# Reading an antibody interface with a phage tail assembly protein

The target is a phage tail assembly protein, or possibly one domain of it. The site is mostly helical, with acidic side chains beside a hydrophobic patch. The binder is an antibody Fv with a heavy chain (HC) and a light chain (LC).

Target sequence: MSQTQSDTFKLSYPFTTAAGTRVEQVELKRLTVKDLKQVRKISKDPADWDEPLIARSTGILPEDLDNMDLTDYMELQKRFQQVTGLGKSDENADAGAGAAGEVV

Starting design: VH: EVKLVESGGDLVKPGGSLKLSCAASGFAFSSFRMSWVRQTPDKRLEWVATISRSGSKTYYPDSVKGRFTISRDNAKNTLYLQIDSLKSEDTAIYFCARGKVFNIYYYWGQGTSVTVSS VL: DIVMTQSPATLSVTPGDRVSLSCRASQTIGPGVHWYQQKSHESPRLLIKFASQLMSGIPSRFSGSGSGSDFTLSINSVEPEDVGVYYCQNGGTNPITFGGGTKLEIK

Co-folded model of the target and the binder:
Amino acid sequence: MSQTQSDTFKLSYPFTTAAGTRVEQVELKRLTVKDLKQVRKISKDPADWDEPLIARSTGILPEDLDNMDLTDYMELQKRFQQVTGLGKSDENADAGAGAAGEVV
Amino acid sequence: EVKLVESGGDLVKPGGSLKLSCAASGFAFSSFRMSWVRQTPDKRLEWVATISRSGSKTYYPDSVKGRFTISRDNAKNTLYLQIDSLKSEDTAIYFCARGKVFNIYYYWGQGTSVTVSS
Amino acid sequence: DIVMTQSPATLSVTPGDRVSLSCRASQTIGPGVHWYQQKSHESPRLLIKFASQLMSGIPSRFSGSGSGSDFTLSINSVEPEDVGVYYCQNGGTNPITFGGGTKLEIK
């Protein structure tokens, strides 16, 4: 179900974006293959995909993610991985079996 | 493959100026924050400048603020560091580094050497 | 400014030894610590991000731990290729600062 683990979570440490928007909670929206295709244009290295995909899922600009408390960012990464499965070793190199992978 | 190549390091006198360049390839340069990090002769690493993806925001430690200017030309995939009023303590190898959120430096160039000596 | 203090300054070991390198921040920075290895005549190489997240391609003998202000890089069985200087970095709080490094060498 789309609502499960990372649908919405409340930040422990709300912050203000560069544009002046107050962020108190984060909603992770579903991504599509089109999102991944756009992110691959930024870099072919899968280690680079987490930030832009998180930005697309949350609507928070990459530059504004830097203003998030690190504890909240770590929770965001965890929820993003749970919702998408990205950052597990089940992508191309690991034939769907989970292995040690990098965060998103 | 991601590649960062610094150039422009030289031997200069105190009070002089120098402009360093870093040519980037293998990734969408304008999508990444960039930094300069220097390594002094005693092998210590010191961050000296960061520039936002668009170039609209720049950041410096107090030790170089007012003397160093970081800039970028996203059309040329090139990062710059203008170093003015050079001091002997600016002697170092200057690395170009590509940053991610929370200042994670995944890729570093080979460095360019700046020596400030009378 | 956050001072990152690394100890020991030099660590001389025998291949196969388990070693721990310490990094202490002058104030709490959470898991905002990154670890780099620099071999002779090379640029730094990212080993671990966010205190404990091992980078792809780094041998599993490397691990990181800690949060708050105390952080440790561990190598559970040192290999001769691990010789170099190891730096911790504050990435969570401005200004960005690095520890002074721990030189790892083989006896």

Nothing here is measured: all structures and outcomes are computed predictions. Numbering is sequential along each chain rather than by an antibody convention, and residues without HC or LC belong to the target. Each trial modifies the parent, the best design so far.

## 1. HC Val101→Ile + Phe102→Tyr

In CDR-H3, HC Val101 touches Glu51, Leu65, Asp66 and Tyr73. HC Phe102 rests against Leu70 and Tyr73, its backbone hydrogen-bonded to Asp66. Does this variant retain, exceed or fall short of the parent's binding?

Result: It roughly retains the predicted binding, and the parent stays. Isoleucine keeps valine's contacts, while tyrosine trades the Asp66 bond for bonds to the backbone of Met68, Asp69 and Leu70. LC Phe50 loses Tyr73 and Met74, so gains and losses may cancel.

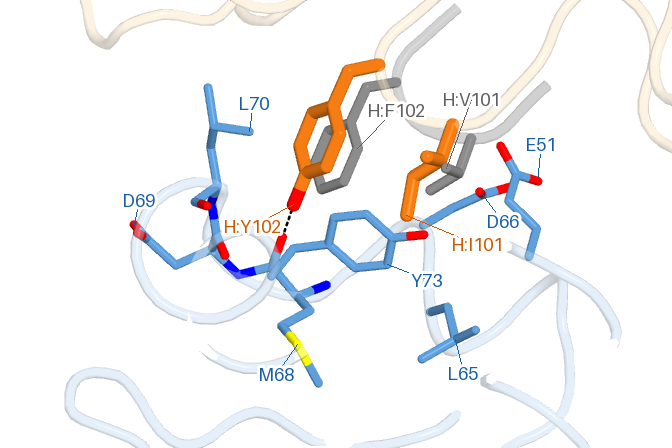
HC Val101→Ile + Phe102→Tyr near Glu51, Asp66, Leu70 and Tyr73, with old side chains gray, new ones orange and target residues blue. Dashes in these pictures mark polar contacts in a single prediction; the discussion ignores those that don't recur across predictions.

## 2. HC Lys100→Val

HC Lys100 forms a salt bridge with Asp50 and a hydrogen bond to the Ala47 backbone. Would you expect valine to loosen the binder's hold?

Result: Yes, the modelled hold loosens. Valine only grazes Glu51, and neighbouring HC Val101 loses its backbone bond to that residue. Both the missing charge and the disturbed loop may contribute.

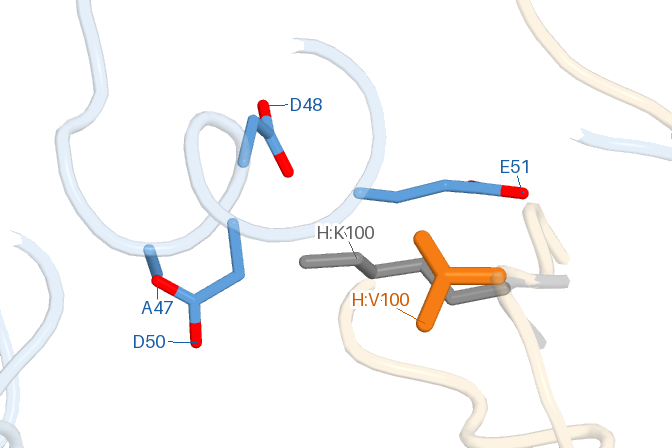
HC Lys100→Val beside Ala47, Asp50 and Glu51.

## 3. HC Arg98→Met

HC Arg98, at the base of CDR-H3, pairs with Asp48. Is binding gained or reduced with methionine?

Result: Reduced, in the prediction. The variant cannot be placed reliably on the target. Methionine is long but uncharged, which suggests that the salt bridge helps anchor the complex.

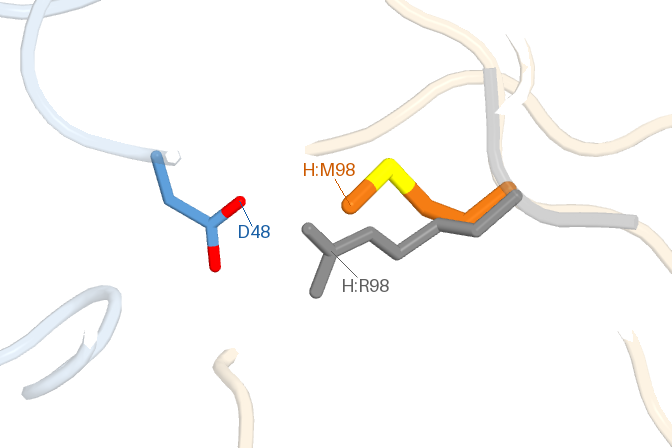
HC Arg98→Met next to Asp48.

## 4. HC Phe27→Tyr + Phe32→Asn

In CDR-H1, HC Phe27 just brushes Ile42, while HC Phe32 lies against Ile42 and Asp48. Does the pair match, exceed or fall short of the parent?

Result: Its computed binding falls short. The binder repositions, both new residues make only glancing contact, and HC Ser31 loses Ile42. Poorer cover of that hydrophobic side chain is a plausible cause, though this trial cannot separate the substitutions.

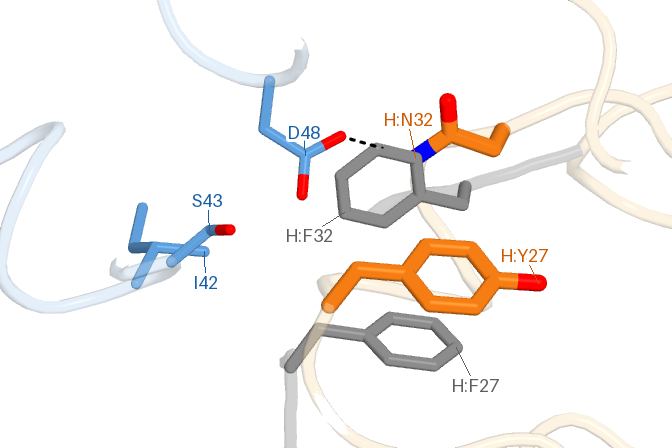
HC Phe27→Tyr + Phe32→Asn around Ile42, Ser43 and Asp48.

## 5. HC Phe27→Tyr

Now take the substitution at HC Phe27 alone, on the fringe of Ile42. Would you expect it to loosen the hold?

Result: No, the predicted hold is about the same, and the parent stays. The binder moves, but tyrosine merely skims Ile42 and Ser43. This points to HC Phe32→Asn as the likely liability in trial 4.

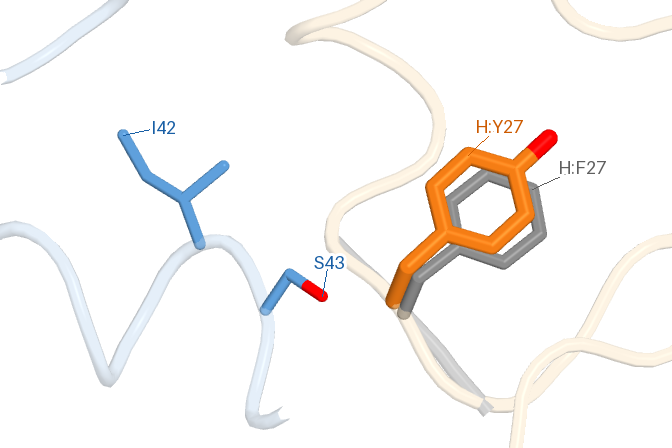
HC Phe27→Tyr near Ile42 and Ser43.

## 6. LC Phe50→Asp

LC Phe50, in CDR-L2, covers Leu70, Tyr73 and Met74. Is binding gained or reduced with aspartate?

Result: Predicted binding is reduced. Aspartate finds no lasting partner, and the binder settles differently, gaining polar contacts through HC Arg53 but losing packing at HC Ser31 and HC Val101. A small, charged group probably cannot replace a ring on this hydrophobic patch.

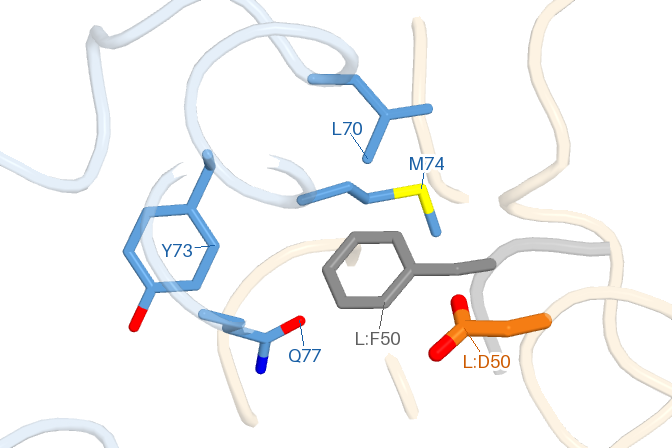
LC Phe50→Asp facing Leu70, Tyr73 and Met74.

## 7. HC Ala28→Glu

HC Ala28, in CDR-H1, touches Ile42, and their backbones share a hydrogen bond. Does glutamate keep, raise or lower binding?

Result: It keeps computed binding about level, so the parent stays. Both interactions survive, presumably because a backbone bond depends little on the side chain.

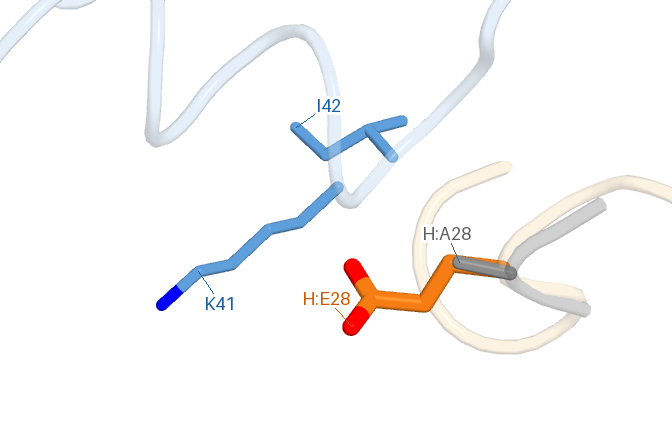
HC Ala28→Glu beside Lys41 and Ile42.

## 8. HC Lys100→Ser + Tyr106→Arg

HC Lys100 engages Asp50 and the Ala47 backbone, and HC Tyr106, further along CDR-H3, leans on Ala47. Would you expect this pair to loosen the hold?

Result: No, the modelled hold tightens, and this variant becomes the parent. Serine gives up lysine's bonds and only brushes Glu51, while arginine forms a salt bridge with Asp45. The charge may be better placed there, or serine may suit the loop better than valine does in trial 2. Neither substitution is tested alone.

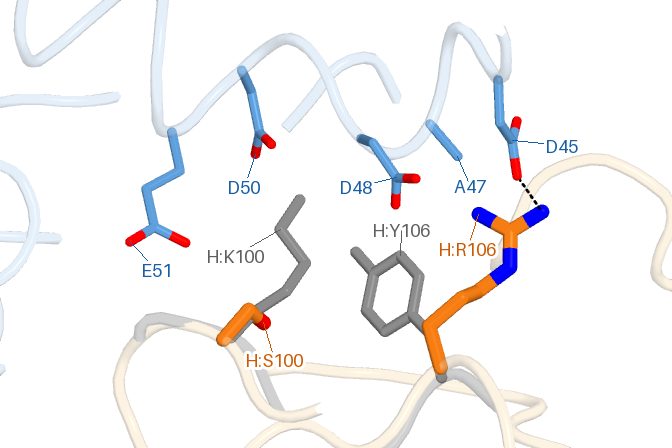
HC Lys100→Ser + Tyr106→Arg among Asp45, Ala47, Asp50 and Glu51.

## 9. HC Phe32→Tyr + Arg98→Leu

In the parent, HC Phe32 contacts Ile42 and HC Arg98 pairs with Asp48. Is binding gained or reduced when both change?

Result: Sharply reduced, by prediction, with no dependable arrangement of the complex. Losing the Asp48 salt bridge would fit trial 3, but the added hydroxyl may also be at fault.

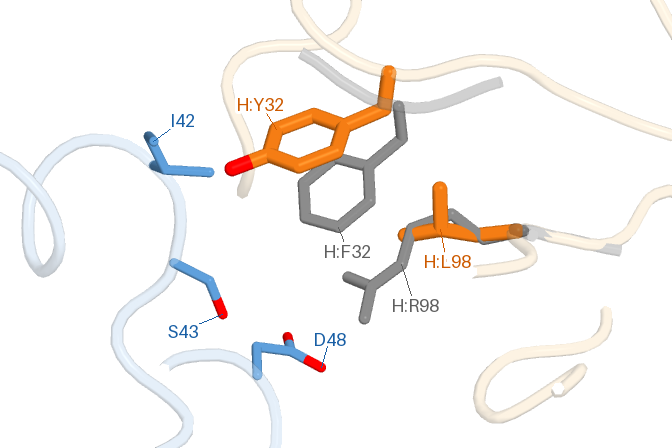
HC Phe32→Tyr + Arg98→Leu, laid onto the parent's pose, near Ile42 and Asp48.

## 10. LC Gly32→Asp

LC Gly32, in CDR-L1, makes only slight contact with Leu70. Does the aspartate variant retain, exceed or fall short of the parent's binding?

Result: It falls far short in the prediction, and its placement is uncertain. So faint an original contact does not explain this. Perhaps the loop needs glycine's flexibility, or a charge fits badly beside Leu70.

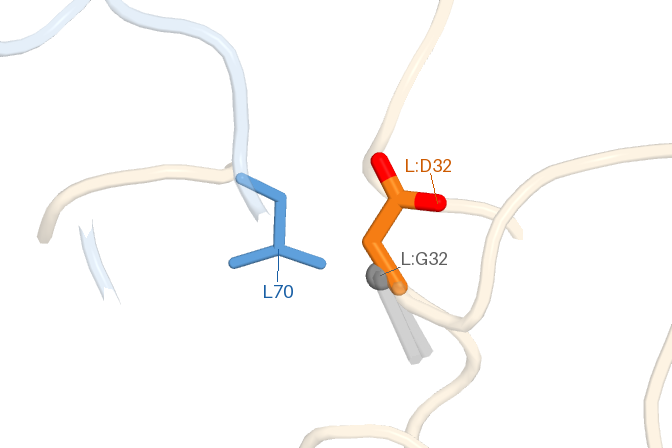
LC Gly32→Asp next to Leu70.

## 11. LC Phe50→Gly

LC Phe50 still spans Leu70, Tyr73 and Met74. Would you expect glycine to loosen the hold?

Result: Yes, the computed hold loosens greatly. Glycine makes no stable contact, and the binder moves, bringing HC Phe102 and LC Pro31 against Met74 without making up the loss. Since glycine adds no charge, the missing ring itself seems to matter.

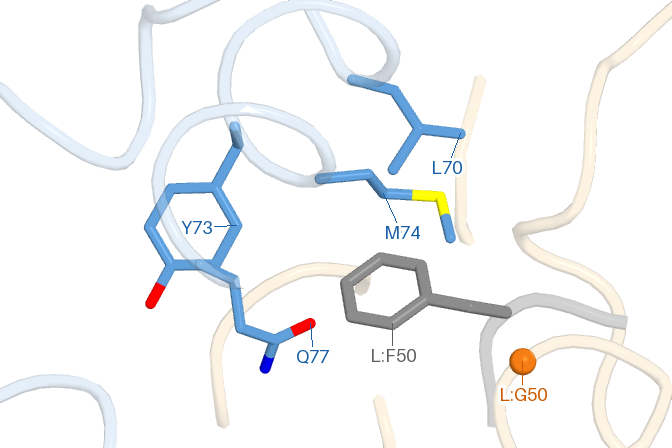
LC Phe50→Gly opposite Leu70, Tyr73 and Met74.

## 12. LC Phe50→Trp

Suppose the ring against Leu70, Tyr73 and Met74 is enlarged. Is binding gained or reduced with tryptophan?

Result: Predicted binding is greatly reduced. Tryptophan reaches Leu70 and Met74 but not Tyr73. As the binder readjusts, LC Pro31 leaves Leu70 and LC Gln53 loses its hydrogen bond to Gln77. The position apparently needs a close fit as well as hydrophobicity.

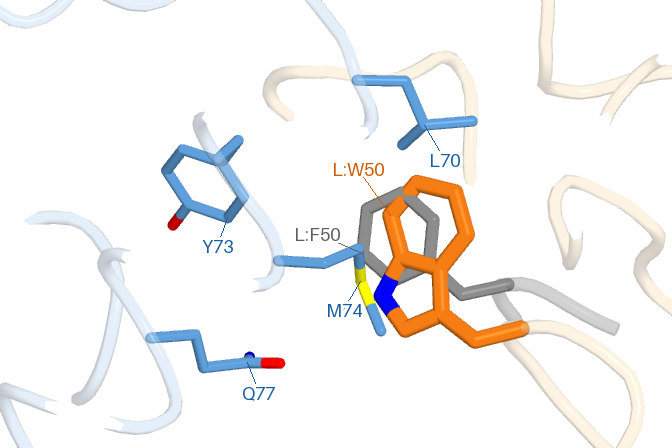
LC Phe50→Trp by Leu70, Tyr73, Met74 and Gln77.

## 13. HC Arg33→Lys

HC Arg33, in CDR-H1, forms a salt bridge with Asp66. Does lysine match, exceed or fall short of it?

Result: The variant exceeds the parent's predicted binding and replaces it. The salt bridge persists while the binder changes position. Lysine's smaller charged tip may seat better, but the contacts do not explain the gain.

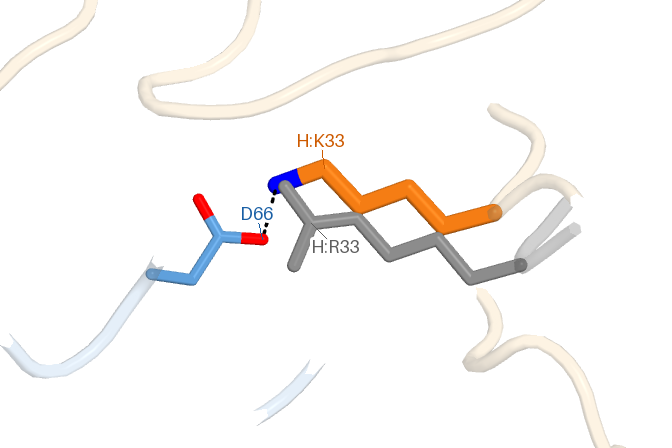
HC Arg33→Lys beside Asp66.

## 14. HC Tyr107→Lys

HC Tyr107, at the end of CDR-H3, hydrogen-bonds to Asp45. Would you expect lysine to loosen the hold?

Result: No, the modelled hold tightens, making this the parent. Lysine only grazes Asp45, but HC Arg106 gains a salt bridge with Asp48. The benefit may come from that pairing and from extra positive charge near an acidic surface.

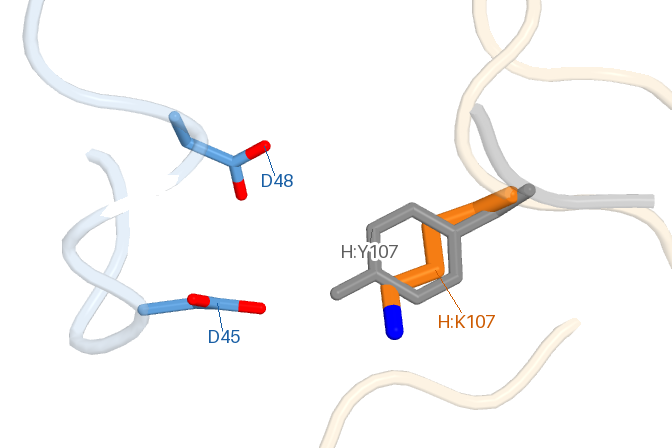
HC Tyr107→Lys near Asp45 and Asp48.

## 15. HC Phe102→Tyr + LC Lys49→Ser

HC Phe102 contacts Leu70 and Tyr73 and bonds to Asp66 through its backbone. LC Lys49, a framework residue, pairs with Asp50. Is binding gained or reduced with these substitutions?

Result: Much reduced, as computed. The binder moves and serine holds no contact, although tyrosine bonds as in trial 1 and HC Lys107 now pairs with Asp45. Tyrosine's earlier tolerance casts suspicion on the lost Asp50 salt bridge, but neither substitution is isolated.

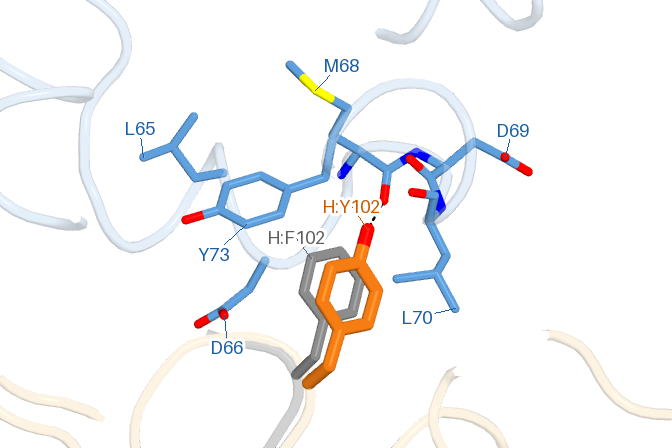
HC Phe102→Tyr near Asp66, Met68, Asp69, Leu70 and Tyr73.

## What this target wants

The best design, from trial 14, carries HC Arg33→Lys + Lys100→Ser + Tyr106→Arg + Tyr107→Lys. Its predicted binding is far better than the starting design's, and its interface is modelled with confidence.

Final design: VH: EVKLVESGGDLVKPGGSLKLSCAASGFAFSSFKMSWVRQTPDKRLEWVATISRSGSKTYYPDSVKGRFTISRDNAKNTLYLQIDSLKSEDTAIYFCARGSVFNIYRKWGQGTSVTVSS VL: DIVMTQSPATLSVTPGDRVSLSCRASQTIGPGVHWYQQKSHESPRLLIKFASQLMSGIPSRFSGSGSGSDFTLSINSVEPEDVGVYYCQNGGTNPITFGGGTKLEIK

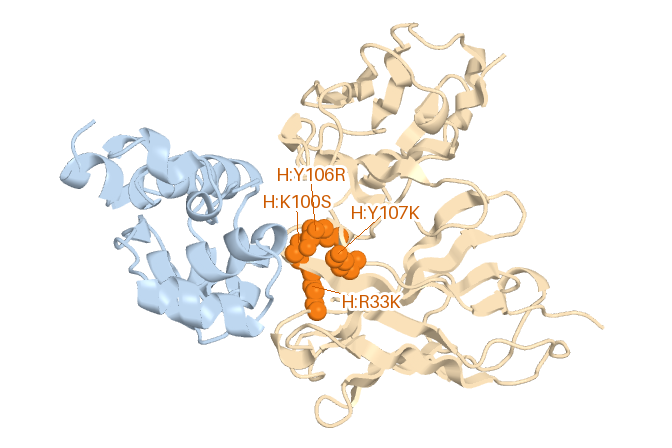
The final complex, with the target pale blue, the binder pale orange and side chains that differ from the start as orange spheres.

The predictions favor positive side chains facing the target's acids: HC Lys33 at Asp66, HC Arg98 at Asp48, HC Arg106 at Asp45 and Asp48, and HC Lys107 nearby. LC Lys49 at Asp50 probably matters too. HC Arg53 pairs with Glu51, though it is never varied.

They also favor well-fitted hydrophobic cover: LC Phe50 over Leu70, Tyr73 and Met74, HC Val101 and HC Phe102 alongside, and HC Phe32 against Ile42. The substitutions tried at HC positions 27 and 28 make little difference.

The changes to avoid, on these predictions, are neutralizing HC Arg98, shrinking or enlarging LC Phe50, replacing LC Gly32 with aspartate, and removing the Asp50 partner at HC position 100 without compensation.